# Nanobody substitutions at the surface of a KTSC domain

The nanobody covers a mostly helical surface of its target, a KTSC domain-containing protein. One helix presents leucine, methionine and glutamine beside several acidic residues, while a neighboring segment carries lysines and an arginine.

Target sequence: MTTYRIKVGYHNPSALTFMQLDEQLADHAFYSARADADSGGFRYFQEYEYQSDSADYCSVCSMAYHHACKVRKCPLVLVEIKEDHPG

Starting nanobody: ELQLVESGGGLVQAGGSLTVSCAASGRTSGITARGWSRQAPGKERELVAGISKRGTTKYADTVKGRFTISRDNAKNTLYLQMNSLKPEDTAMYYCAALVELYDGDSEDYWGQGTQVTVSG

This is the structural model for those sequences.
Amino acid sequence: MTTYRIKVGYHNPSALTFMQLDEQLADHAFYSARADADSGGFRYFQEYEYQSDSADYCSVCSMAYHHACKVRKCPLVLVEIKEDHPG
Amino acid sequence: ELQLVESGGGLVQAGGSLTVSCAASGRTSGITARGWSRQAPGKERELVAGISKRGTTKYADTVKGRFTISRDNAKNTLYLQMNSLKPEDTAMYYCAALVELYDGDSEDYWGQGTQVTVSG
């Protein structure tokens, strides 16, 4: 089981952009990683987690980019492998 | 072109209730999300409530439990029911829509706003 951290941004986004992104990505098992993260603060990026037994890094990048493009074109997508329990 | 027109603002006493409305006309078929933002004097505009095309709602923590966003898709009208109003809710309330464009991009549209004033 691999957990990926995904950051998605857009040029000049609004809060509605990210609300639509949250819904679009949740349909594909990318879930928002920040509880109460938008308590009145403006953000340029939104964070998500994706867990899979079988998807590799390149597949996760492609999926995240593809779905983010459905919301608004030219997303900036950064994907990292999340390290759980370093000890 | 999409046009958004707010109505229903006014003066209300603290503890009172008010409903603001936003009628959408023109090119409404591309709307993917809608919401209400507010701006108080000297403060930045903040999203108060949003609703997705599917009907999923989100609220700012400062209004959760007191405000309810809803819509009537047949009338292309968005509502914000505001209960238990406080003086700090005093602001210009703006209707917003996120619209999908032909090229797969999206764009924000805003109304001119309706003033809500809560007196203590």

All structures and effects on binding here come from computation, not experiment. Residues are numbered sequentially along each chain, without an antibody numbering scheme. Each variant makes one nanobody substitution in the running best, initially the starting design, and only improvements carry forward.

## 1. Arg34Asn

Q: True or false: the CDR1 variant Arg34Asn and the running best are predicted to bind about equally?

A: True. Both side chains only graze target Leu16 and Met19, suggesting that arginine's length and charge contribute little here.

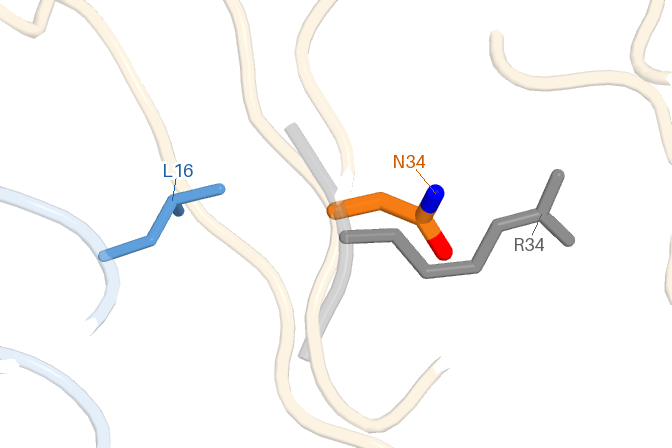
Arg34Asn near target Leu16, with the old side chain gray, the new one orange and target residues blue. Here and below, any dashes link polar atoms that lie close in one sampled model; only those that persist from model to model count as bonds in the text.

## 2. Thr32His

Q: How does Thr32His, in CDR1, look for binding?

A: Unremarkable, with predicted binding essentially unchanged. Histidine rests against target Gln20, which threonine only brushes, and binder Ala33 meets target Leu16. The salt bridge to target Arg72 passes from binder Asp105 to Asp108. These shifts bring no net advantage.

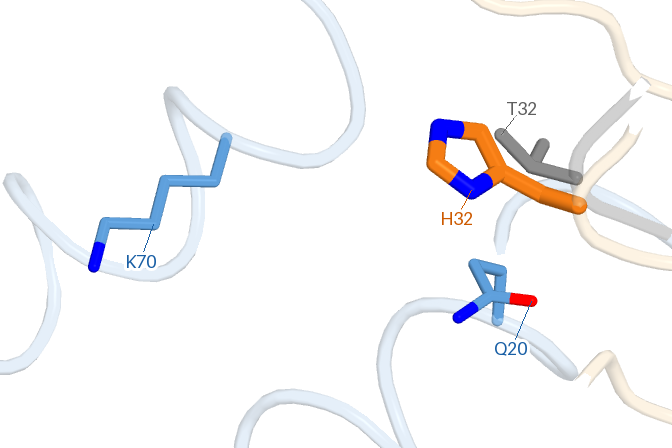
Thr32His with target Gln20 and Lys70.

## 3. Asp108His

Q: Is binding impaired by Asp108His, in CDR3?

A: Yes, predicted binding is impaired. Aspartate hydrogen-bonds to target Ser14, whereas the histidine variant cannot be placed reliably on the target. The bulkier ring or the lost charge may be responsible.

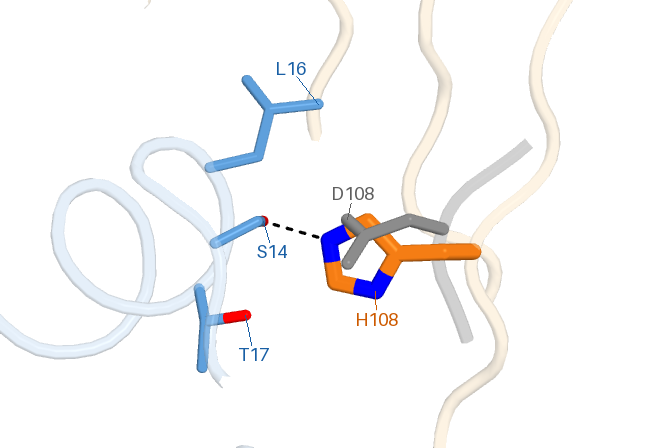
Asp108His with target Ser14, Leu16 and Thr17.

## 4. Asp103Glu

Q: True or false: Asp103Glu, in CDR3, leaves predicted binding about the same?

A: True. Aspartate forms a salt bridge with target Lys73, while the longer glutamate finds no stable partner. Binder Thr56 also loses its hydrogen bond to target Glu23, and binder Asp105 its bridge to target Arg72. New packing of binder Ala33 against target Leu16 may compensate.

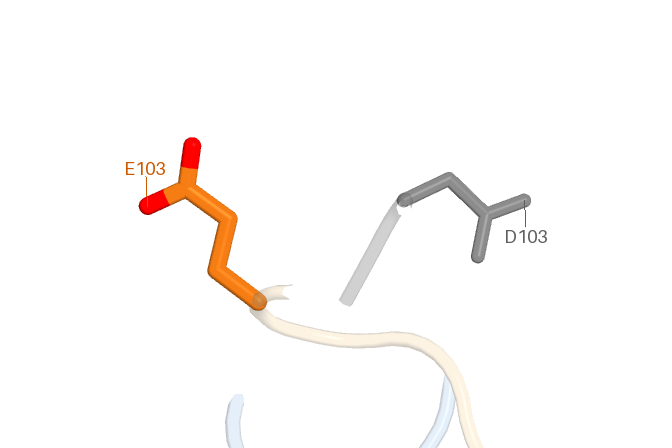
Asp103Glu, with the old binder overlaid on the new pose and no target residue close enough to draw.

## 5. Thr32Asn

Q: How does Thr32Asn, in CDR1, look for binding?

A: Computed binding hardly moves. Asparagine, small and polar like threonine, likewise only skims target Gln20. A new hydrogen bond from binder Asp105 to the backbone of target Lys73 brings no evident benefit.

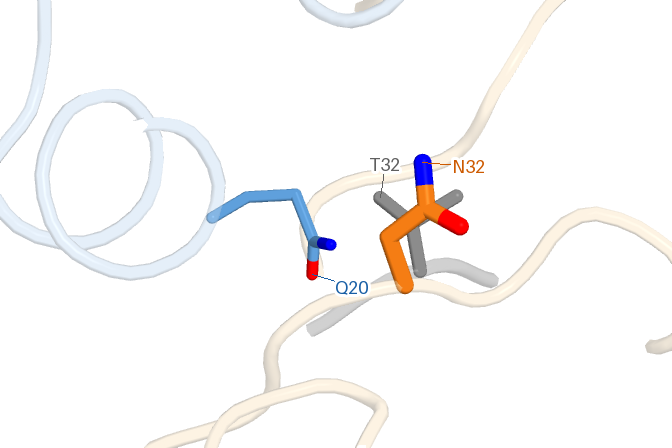
Thr32Asn with target Gln20.

## 6. Asp108Ser

Q: Is binding impaired by Asp108Ser, in CDR3?

A: No, it is predicted to be preserved. Serine's hydroxyl keeps the hydrogen bond to target Ser14, so the charge seems dispensable in this design. Binder Ala33 gains contact with target Leu16, while binder Ser106 loses its hydrogen bond to the backbone of target Val71.

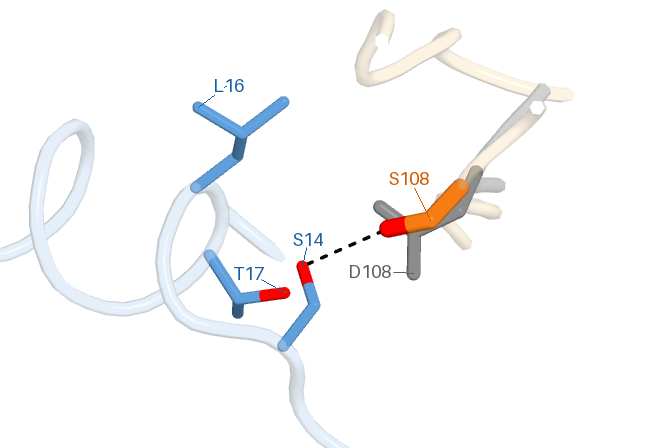
Asp108Ser with target Ser14, Leu16 and Thr17.

## 7. Gly50Trp

Q: True or false: the CDR2 variant Gly50Trp is expected to bind about as well as the running best?

A: False; it is predicted to bind worse. Glycine scarcely reaches target Met19, and with tryptophan no dependable binding arrangement emerges. The large indole ring plausibly needs more room than the target helix leaves.

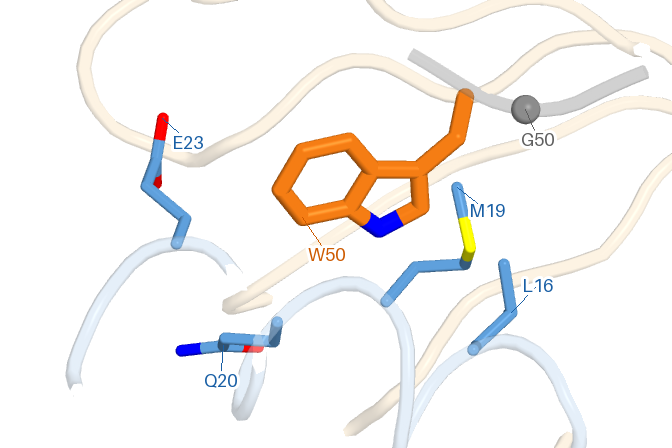
Gly50Trp with target Leu16, Met19, Gln20 and Glu23.

## 8. Lys53Ser

Q: How does Lys53Ser, in CDR2, look for binding?

A: Neutral, with modelled binding about the same. Lysine makes only glancing contact with target Gln20 and Glu23. Serine hydrogen-bonds to Gln20 through its backbone, which needs no particular side chain, and binder Ala33 settles against the same glutamine.

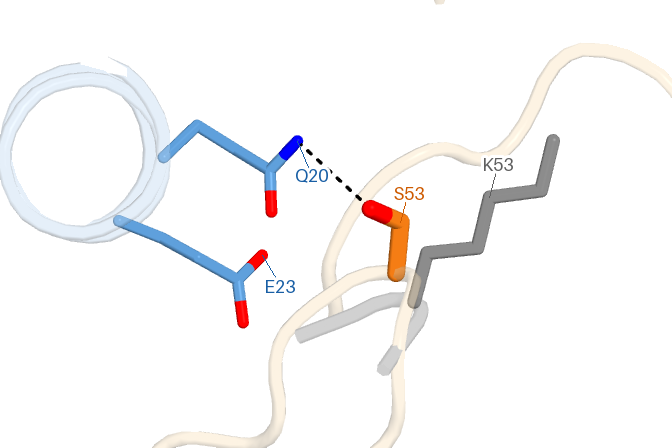
Lys53Ser with target Gln20 and Glu23.

## 9. Leu98Ile

Q: Is binding impaired by Leu98Ile, in CDR3?

A: No, predicted binding holds. Isoleucine retains leucine's packing against target Leu16 and Gln20 and adds Thr17. Binder Ala33 also reaches Gln20, and binder Asp108 replaces Asp105 as the partner of target Arg72. Either hydrophobic isomer appears to suit this patch.

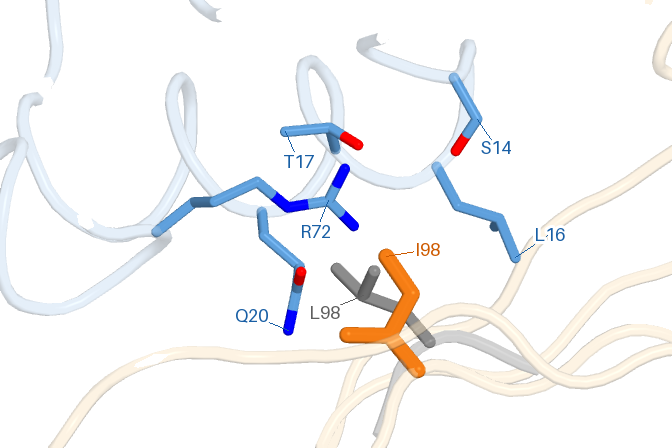
Leu98Ile with target Ser14, Leu16, Thr17, Gln20 and Arg72.

## 10. Gly50Asn

Q: True or false: the CDR2 variant Gly50Asn and the running best are predicted to bind about equally?

A: False; the variant is predicted to bind better and becomes the running best. Asparagine lies against target Leu16 and Met19, apparently filling space that glycine leaves empty. Binder Thr32 also gains packing with target Gln20, and binder Ala33 with Leu16 and Gln20. This closer fit seems to outweigh losing the links from binder Thr56 and Asp105 to target Glu23 and Arg72, respectively.

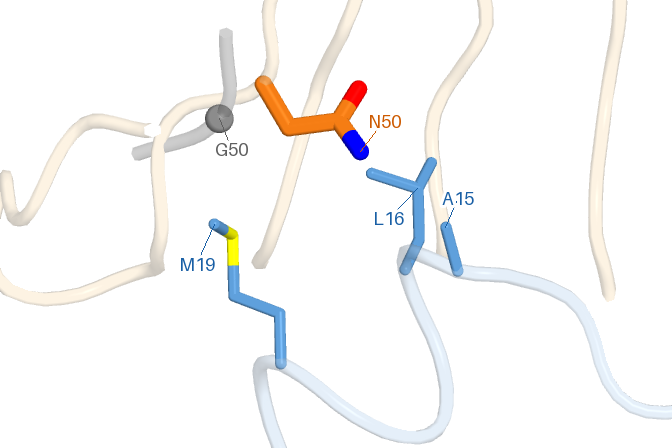
Gly50Asn with target Ala15, Leu16 and Met19.

## 11. Thr32Val

Q: How does Thr32Val, in CDR1, look for binding?

A: Poor; predicted binding deteriorates. Valine replaces a hydroxyl with a methyl and still sits against target Gln20. That glutamine, however, loses its packing with binder Ala33 and its hydrogen bond to the backbone of binder Lys53. Binder Arg54 and Thr56 gain polar contacts with target Glu23, evidently too little to compensate. A polar residue at position 32 may help seat the loops around Gln20.

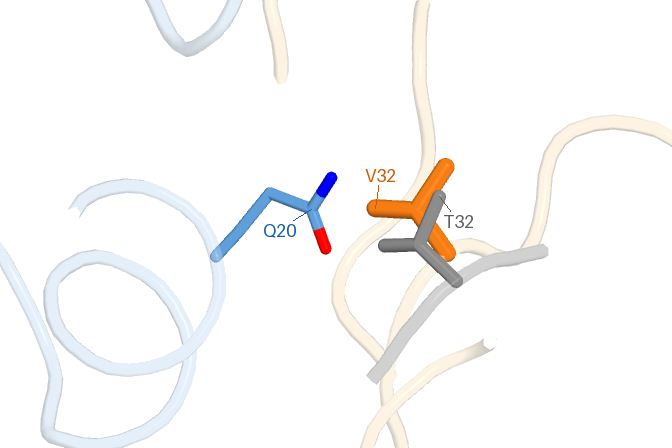
Thr32Val with target Gln20.

## 12. Ile51Tyr

Q: Is binding impaired by Ile51Tyr, in CDR2?

A: Yes, the predicted impairment is severe. Isoleucine hardly contacts target Met19, yet the tyrosine variant has no reliable placement on the target. This position usually faces the nanobody's core, so a large ring may distort CDR2.

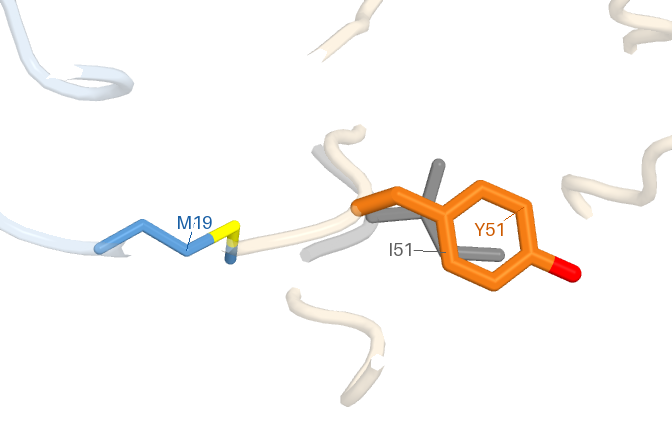
Ile51Tyr with target Met19, the variant overlaid on the earlier design's pose.

## 13. Glu100Leu

Q: True or false: Glu100Leu, in CDR3, leaves predicted binding about the same?

A: False; predicted binding improves, and Leu100 joins Asn50 in the running best. Glutamate only brushes target Lys70, while leucine lightly touches both Lys70 and Val71. Binder Gly104 gains a backbone-to-backbone hydrogen bond with target Lys73, and the salt bridge to target Arg72 moves from binder Asp108 to Asp105. With so little direct contact, leucine may act by positioning CDR3.

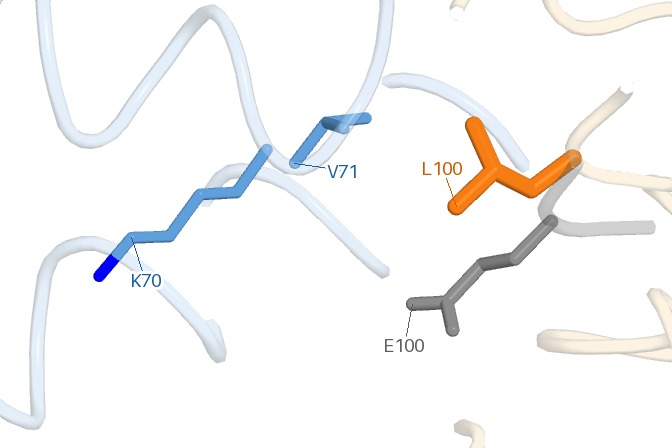
Glu100Leu with target Lys70 and Val71.

## 14. Asn50Val

Q: How does Asn50Val, in CDR2, look for binding?

A: Unfavorable; computed binding weakens. Both residues fit against target Leu16 and Met19, while Met19 gains contact with binder Thr56 and loses it with binder Ala33. The contacts offer no clear explanation, though valine's branching next to the backbone may fit less well.

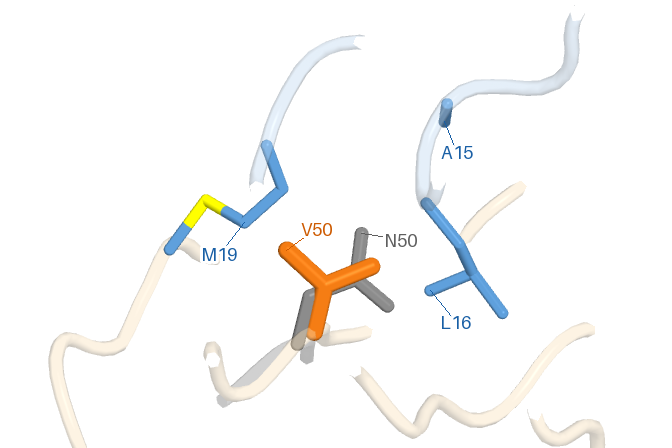
Asn50Val with target Ala15, Leu16 and Met19.

## 15. Asp108Ser

Q: Is binding impaired by Asp108Ser in CDR3, now that the binder carries Asn50 and Leu100?

A: Yes, this time predicted binding suffers. The hydrogen bond to target Ser14 survives and no other contact changes, so the contacts leave the result unexplained. Negative charge near the target's basic segment may matter more in this background than in variant 6.

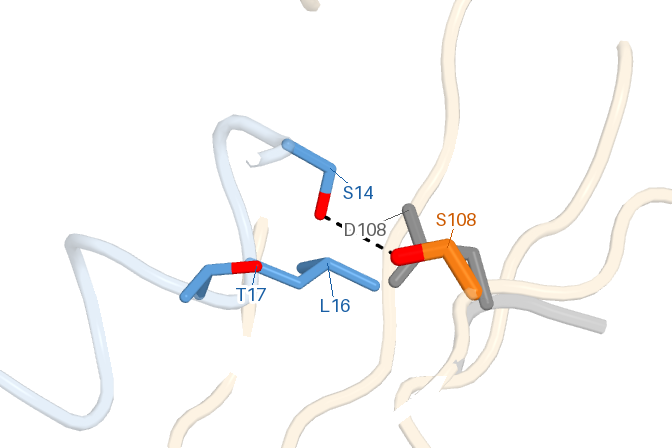
Asp108Ser with target Ser14, Leu16 and Thr17.

## 16. Leu100Val

Q: True or false: the CDR3 variant Leu100Val is expected to bind about as well as the running best?

A: False; it is predicted to bind worse. The shorter valine loses leucine's light touch on target Lys70 and Val71, and the backbone hydrogen bond between binder Gly104 and target Lys73 disappears. Hydrophobicity alone seems insufficient without leucine's reach or shape.

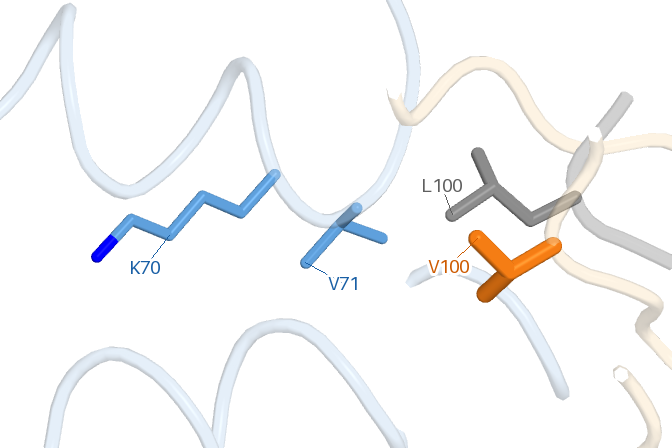
Leu100Val with target Lys70 and Val71.

## What this target wants from a binder

The overall best design carries Gly50Asn and Glu100Leu. It is predicted to bind far better than the start, with moderate confidence in the modelled interface.

Final nanobody: ELQLVESGGGLVQAGGSLTVSCAASGRTSGITARGWSRQAPGKERELVANISKRGTTKYADTVKGRFTISRDNAKNTLYLQMNSLKPEDTAMYYCAALVLLYDGDSEDYWGQGTQVTVSG

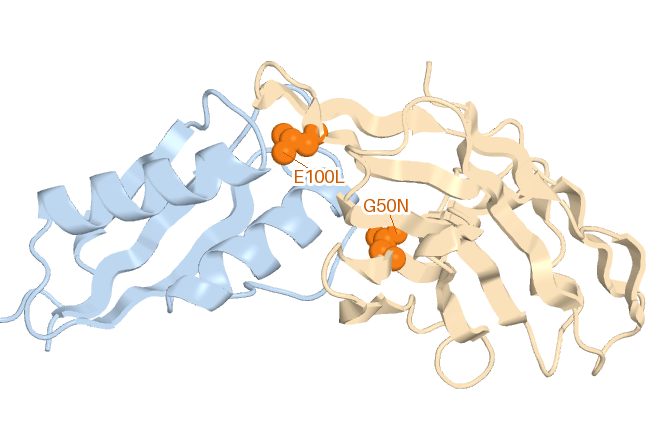
The final complex, with the target pale blue, the binder pale orange and side chains that differ from the start as orange spheres.

The predictions favor close packing over target Ala15, Leu16, Met19 and Gln20, supplied largely by binder Thr32, Ala33, Leu47, Asn50 and Leu98. Asparagine is the best residue tried at position 50, despite its hydrophobic neighbors. In the starting design, position 98 accepts leucine or isoleucine, and position 32 accepts each polar residue tried.

Around that patch, the favored design matches charges. Binder Arg54 and Lys58 pair with target Asp27 and Asp22, and binder Asp103 and Asp105 with target Lys73 and Arg72, although the latter two bridges can be lost without a net predicted cost. Binder Ser52 and Asp108 hydrogen-bond to target Glu23 and Ser14. Leucine is preferred at binder position 100, where it accompanies a backbone hydrogen bond between CDR3 and the target.

The predictions argue against tryptophan at binder position 50, histidine at 108, valine at 32, 50 or 100, and especially tyrosine at 51. Aspartate is the safer choice at 108, since serine is tolerated in the starting design but costly once Asn50 and Leu100 are present.